# Redesigning a nanobody against a bacterial IS200-like transposase domain

A tyrosine on a strand of the target, a bacterial transposase IS200-like domain-containing protein, marked this site. The starting nanobody paired its CDR3 backbone with that strand, while its CDR1 and CDR2 met acidic residues nearby. All structures and changes in binding described here were computed, not measured.

Target sequence: MPGTYSQILLHIVYSTKHREPWITDDIAERLYSYIGGIVRAEGGSLYSIGGIEDHVHLYLRWKPGTAVSDLMRTVKARSSLWIHNTFPHMAAFAWQEGYSVFSVSKSQEDAVKRYIATQAEHHQKGDFKSELLRLLRAHGVEFEERYVFD

Starting nanobody: QVQLVESGGGLVQAGGSLRLSCAASGRTSSLYTMGWFRQAPGKEREFVAAIYRSGGSTYYADSVKGRFTISRDNAKNTVYLQMNSLKPEDTAVYYCAASYGILFLFTEELFNYWGQGTQVTVSS

The predicted pose of the binder on its target:
């Protein structure tokens, strides 16, 4: 967009449907790289992606002219199709409906980068639930716990 | 935990070559990005090169493209930096770094683990 200046940094978090541990080490690099390609094709800049078997964290710069919901719909749709076409044994794979998105101020960027980098050190089932609740509280998002993991 | 140990630094004449090695130990299976940074005296630590675990994707700073090659041997959990056509401005402490994430931006904050560094000195 000519004459438009923006710095929109986003931390996006979402999981596999029912938190099934589909994203094993043997597929993670390919899946993450594929998602990076989707974000770039949609006009964003993915800075990092990581996670464990049941969820992912995206750190990216986005543009002002397109809704984040449009990006996430495209990412989920295309990555699911790619998984189904690439790994026949994963025909049941699905992402959760929804996602969490948090803005990142430039002054907080280094801390968020370090936080995202440490997420894969949590290699235990159930860590996503605690992690998401901490993120929601830290960002002042109002929620009812029973609906967050619906 | 993960430990990274660099080796291969030293003194070399301009135009010469060195090969740095970084041996990773501990829980290394989820280290999807490994790479090299360097820091010259009085300067900020800067990105040099990165490689993904598969070995298929490599990335280089503009200042080293065509002269340096990053590679890895997954059987040994070791990443290499082949440095050719060395210049005095390549003189620095070289640090190995590793991340659990797939990175598209190579800044210090996105790397989980760091080696202690190995000195490379290029004489004119």
């Amino acid at each position: 967009m000519p004459g438009t200046y923006s710095q929109i940094l986003l931390h996006i978090v979402y999981s596999t449907k029912h938190r099934e541990p589909w994203i094993t080490d043997d597929i993670a690099e390919r899946l993450y790289s594929y998602i990076g390609g989707i974000v770039r094709a949609e006009g964003g800049s993915l800075y990092s992606i990581g996670g464990i078997e049941d969820h992912v964290h995206l750190y990216l710069r986005w543009k002002p002219g397109t809704a984040v919901s449009d990006l996430m719909r495209t990412v989920k749709a295309r990555s699911s199709l790619w998984i189904h076409n690439t790994f026949p044994h994963m025909a049941a794979f699905a992402w959760q409906e929804g996602y969490s998105v948090f803005s990142v101020s430039k002054s907080q960027e280094d801390a968020v980068k370090r936080y995202i980098a440490t997420q894969a050190e949590h290699h235990q089932k159930g860590d996503f639930k605690s992690e998401l609740l901490r993120l929601l509280r830290a960002h002042g998002v109002e929620f009812e716990e029973r609906y967050v993991f619906d | 935990q993960v430990q990274l140990v660099e080796s291969g630094g030293g003194l070399v004449q301009a135009g010469g070559s060195l090969r740095l090695s970084c041996a990773a130990s501990g829980r290394t299976s989820s280290l999807y990005t490994m790479g090299w940074f360097r820091q010259a005296p009085g300067k900020e630590r800067e990105f040099v090169a990165a490689i993904y675990r598969s070995g298929g994707s490599t990335y280089y700073a503009d200042s080293v493209k065509g002269r340096f090659t990053i590679s890895r041997d997954n059987a040994k959990n070791t990443v290499y930096l082949q440095m050719n056509s060395l210049k005095p401005e390549d003189t620095a402490v070289y640090y190995c770094a590793a991340s659990y994430g797939i990175l598209f931006l190579f800044t210090e904050e996105l790397f989980n683990y760091w080696g202690q560094g190995t000195q490379v000195t290029v004489s004119s």

Residues are numbered sequentially along each chain, not by an antibody scheme, and every change was made in the binder.

## Round 1: S54R/G101W

The S54R/G101W form was predicted to grip the target far less tightly than the start, and was dropped. In CDR2, S54 had hydrogen-bonded to target E29, while G101 in CDR3 had grazed target I49 and G50. The variant could not be placed reliably. Either large side chain may have fitted poorly, but their effects were not separated.

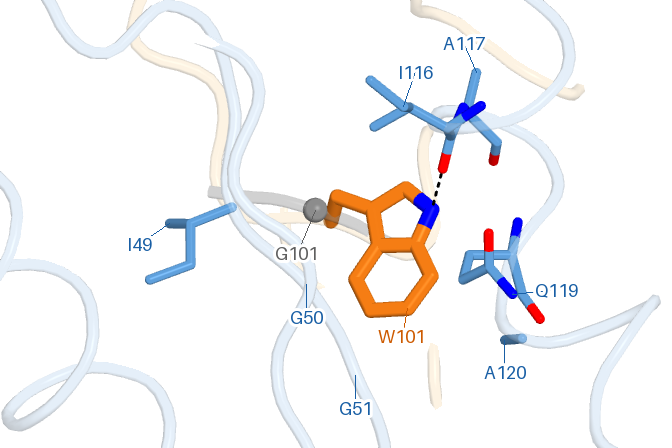
G101W near target I49, G50 and I116, with the old residue gray, the new one orange and the target's residues blue. In every panel, a dashed line is a polar contact in that particular model; the description keeps to bonds found in a majority of the models.

## Round 2: N112K

The N112K variant showed much poorer predicted binding, so the starting design stayed. In CDR3, N112 had rested on target A117 and hydrogen-bonded to its backbone. Lysine lay against target T118 and E121 instead. Binder S29 and T107 also lost their hydrogen bonds, and binder Y32 parted from target Y32.

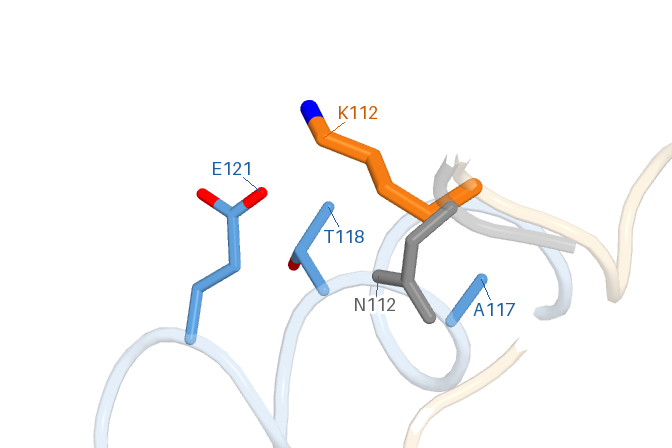
N112K beside target A117, T118 and E121.

## Round 3: Y113R

Following Y113R, the target was expected to be bound about as well as by the start. This CDR3 position traded a hydrogen bond to target E121 for a salt bridge, while binder N112 lost its bond to target A117 and touched target T118. Gains and losses may have cancelled, and the change was not kept.

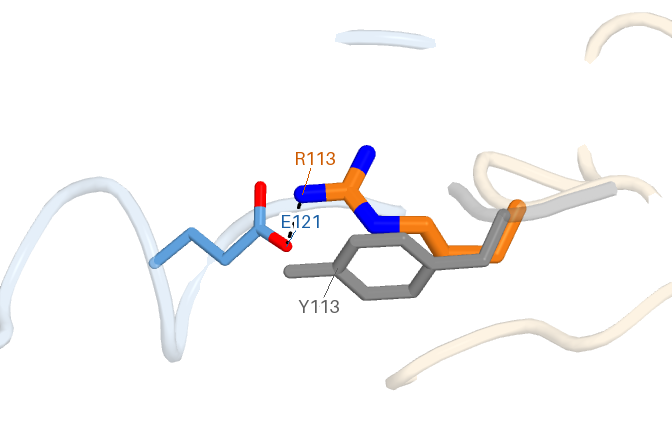
Y113R beside target E121.

## Round 4: I102L/N112K

The I102L/N112K form was predicted to grip more tightly and became the best design so far. In CDR3, leucine kept the backbone hydrogen bond to target I49 and the packing against target E29 and Y32, but exchanged packing on target I49 for S33 in the target's helix. Binder K112 left target A117 for T118. Since N112K alone had fared badly, the gain probably came from leucine, whose branching may suit the helix better.

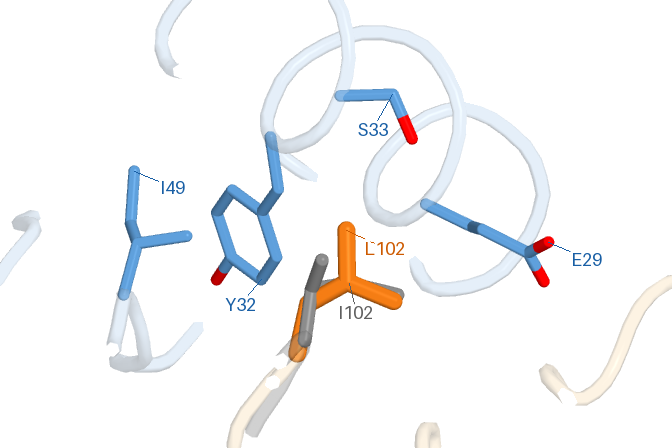
I102L among target E29, Y32, S33 and I49.

## Round 5: S30D/T107V

The S30D/T107V variant showed far poorer computed binding than the best design so far and was discarded. In CDR1, aspartate replaced a hydrogen bond to target D25 with a nearby like charge. In CDR3, valine touched target K113 but lacked the hydroxyl through which threonine had bonded to it. Repulsion was a plausible cause, though neither change was tested alone.

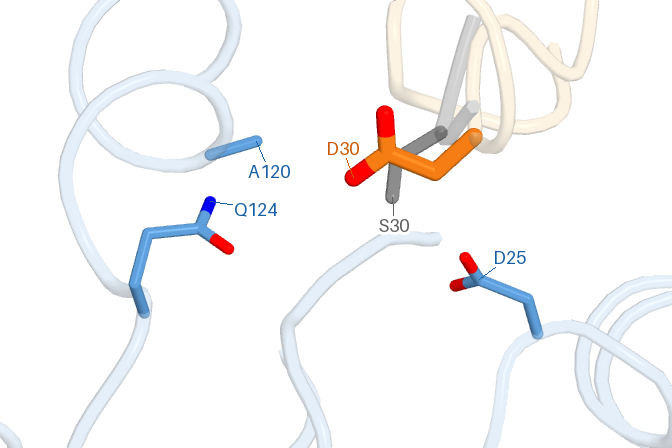
S30D near target D25, A120 and Q124.

## Round 6: L102M/L110A

After L102M/L110A, the target was predicted to be bound much worse, and neither change was kept. Binder L102 had nestled against target E29, Y32 and S33, and L110, also in CDR3, against target S48 and K113. No trustworthy complex emerged to show whether the flexible methionine or the short alanine was responsible.

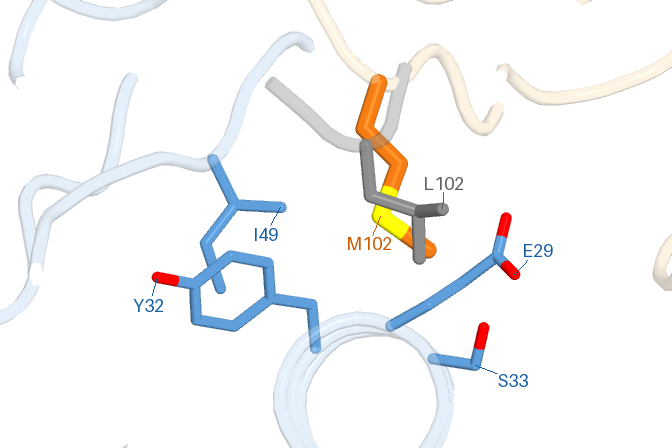
L102M among target E29, Y32, S33 and I49.

## Round 7: Y100G

The Y100G form gripped about as tightly in the prediction and was not adopted. The CDR3 tyrosine had lain on target A120 and E121, whereas glycine only brushed target A117. Binder S30 also lost its bond to target D25. The ring apparently added little overall.

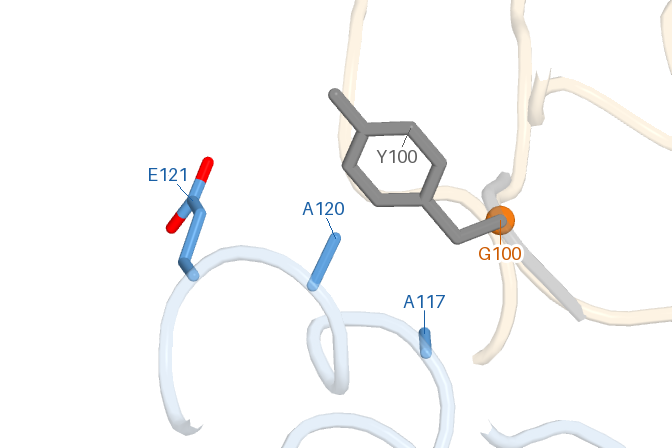
Y100G near target A117, A120 and E121.

## Round 8: S54H/E109Y

The S54H/E109Y variant showed poorer modelled binding and was set aside. Histidine kept the backbone bond to target E29, but its side chain bonded to target D25 instead, and binder R53 lost its own bond there. In CDR3, tyrosine removed a like charge near target D110 but gave up contact with target R114. Binder R27 and G55 gained hydrogen bonds, T107 lost one, and L110 left target S48. These scattered shifts pointed to no single cause.

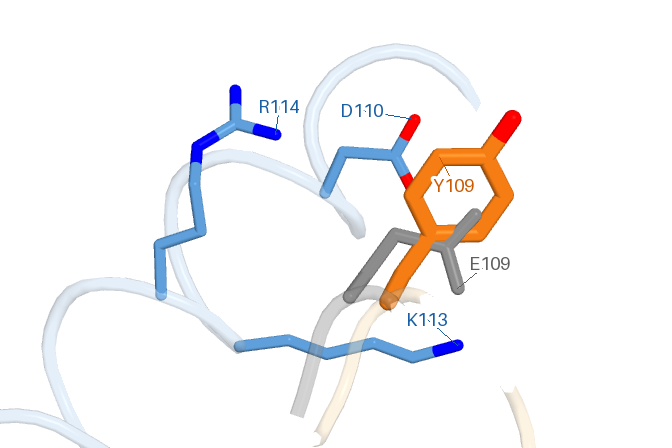
E109Y beside target D110, K113 and R114.

## Round 9: Y32A/S54G

With Y32A/S54G, the target was expected to be bound far worse, and the pair was rejected. Binder Y32 in CDR1 had hydrogen-bonded to target D25 and covered target A28, E29 and Y32, while binder S54 had bonded to target E29. Trimming both left no dependable arrangement, plausibly because two loops lost their hold on this acidic patch.

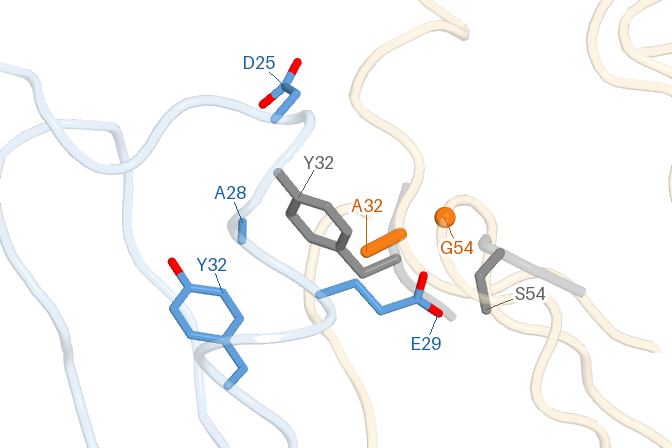
Y32A/S54G near target D25, A28, E29 and Y32.

## Round 10: Y100F/L103V

The Y100F/L103V form was predicted to grip less tightly and was not carried forward. Phenylalanine preserved the contacts with target A120 and E121. In CDR3, L103 had leaned on target S48, but the shorter valine scarcely reached it or target Y47. Because position 100 had tolerated even glycine, valine was the likelier cause, though it was not isolated.

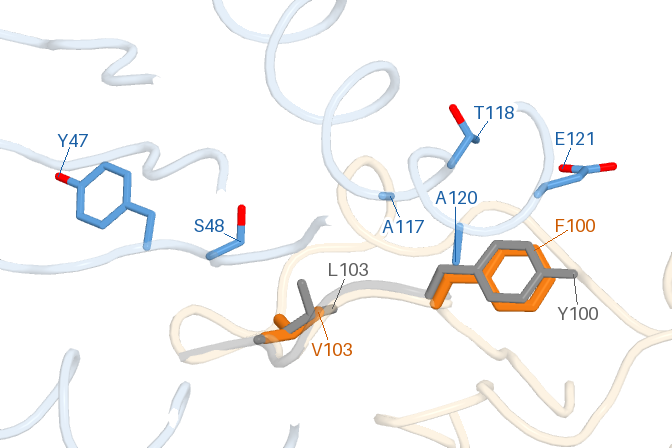
Y100F/L103V near target Y47, S48, A120 and E121.

## Round 11: F104I

The F104I variant showed much poorer predicted binding, so phenylalanine stayed. This CDR3 residue had pressed against target G36, L46 and Y47 and paired its backbone with that of Y47. Isoleucine gave no reliable complex. A helix glycine such as target G36 leaves a hollow, which a flat ring probably filled better than a smaller, branched side chain.

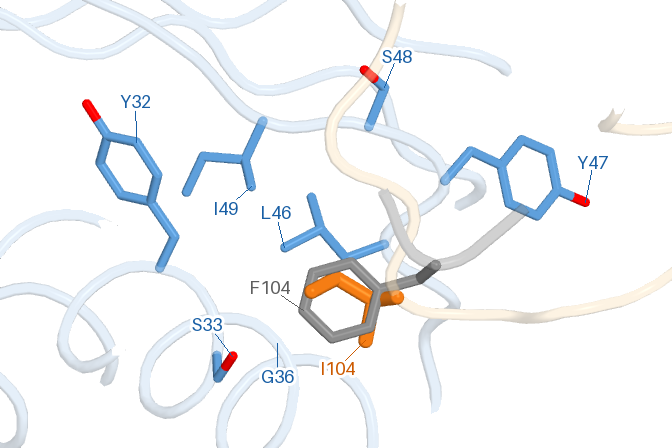
F104I among target G36, L46, Y47 and I49.

## Round 12: L102A/Y113W

Following L102A/Y113W, computed binding was far weaker, and both changes were dropped. Alanine removed most of the side chain that had met target E29, Y32 and S33, and tryptophan lacked the hydroxyl that had bonded to target E121. The binder's position became uncertain. Lost packing at position 102 would fit round 4, but tryptophan's bulk could also have contributed.

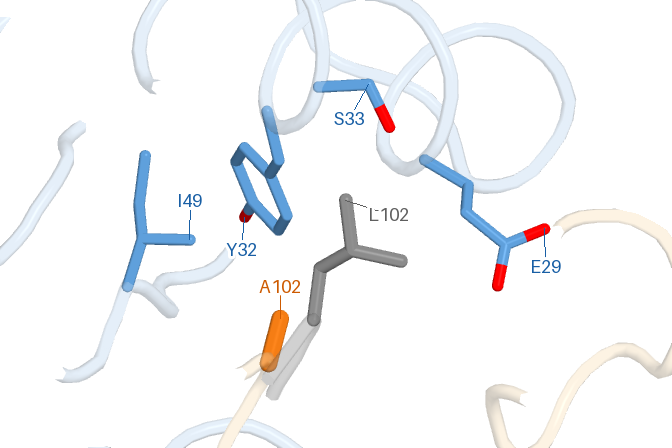
L102A among target E29, Y32, S33 and I49.

## Round 13: S30L

The S30L form was modelled as gripping about as tightly and was not retained. Leucine gave up serine's hydrogen bond to target D25 and only skimmed target D25 and A120. Binder Y32 lost its bond to D25 too. This tolerance suggested that losing serine's bond did not by itself explain round 5.

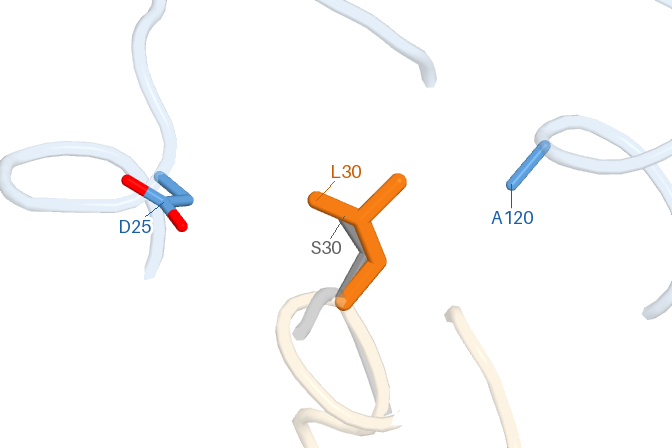
S30L near target D25 and A120.

## Round 14: L110A

The L110A variant showed far poorer predicted binding and was discarded. Leucine had spanned target S48 and K113, whereas alanine made only glancing contact with target A117. Binder L103 also came away from target S48, and binder E109 from target K113, suggesting that leucine braced the loop. This change alone could account for round 6, leaving methionine's effect unknown.

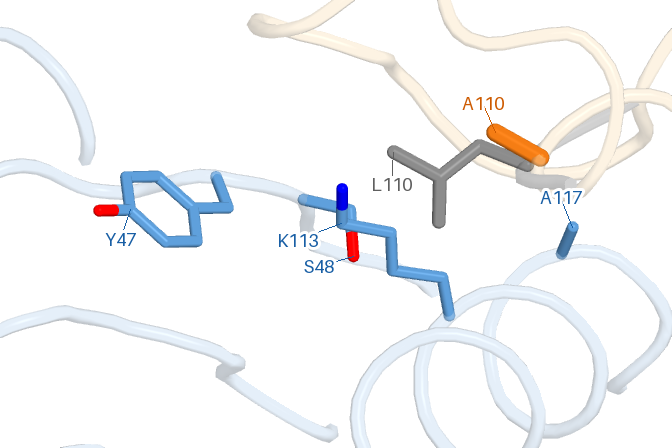
L110A near target Y47, S48, K113 and A117.

## Round 15: G101Q

After G101Q, the target was predicted to be bound better than by the best design so far, and the change was kept. Glycine had hardly reached target I49 and G50. Glutamine lay against both, touched target I116 and hydrogen-bonded to target S48, although binder L102 lost contact with target E29. A slim, flexible polar side chain apparently filled a space that may have been too tight for the tryptophan of round 1.

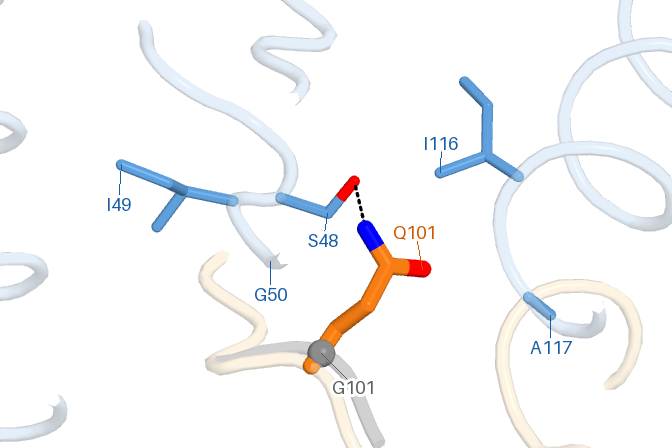
G101Q among target S48, I49, G50 and I116.

## The best design and what the target favored

The best design carried G101Q/I102L/N112K. It was predicted to bind far better than the start, with a confidently modelled interface in which binder K112 formed a salt bridge to target E121.

Final nanobody: QVQLVESGGGLVQAGGSLRLSCAASGRTSSLYTMGWFRQAPGKEREFVAAIYRSGGSTYYADSVKGRFTISRDNAKNTVYLQMNSLKPEDTAVYYCAASYQLLFLFTEELFKYWGQGTQVTVSS

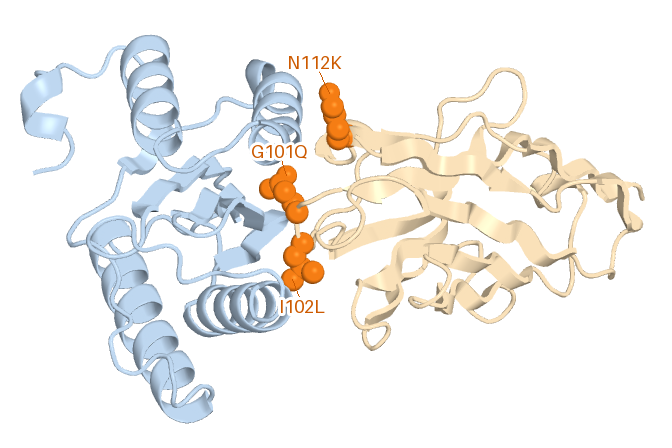
The final complex, with the target pale blue, the binder pale orange and the side chains that differ from the start as orange spheres.

The predictions favored a CDR3 whose backbone paired with target Y47 and I49, supported by glutamine at binder position 101, leucine at 102 and 110, phenylalanine at 104 and probably leucine at 103. Binder Y32 and S54 seemed worth keeping against target D25 and E29, though they were altered only in paired changes. Binder positions 30, 100 and 113 each tolerated a very different side chain.

The predictions argued against shrinking binder F104 or L110, against lysine at 112 without the accompanying leucine at 102 and, less certainly, against a bulky ring at 101 or an acidic side chain beside target D25.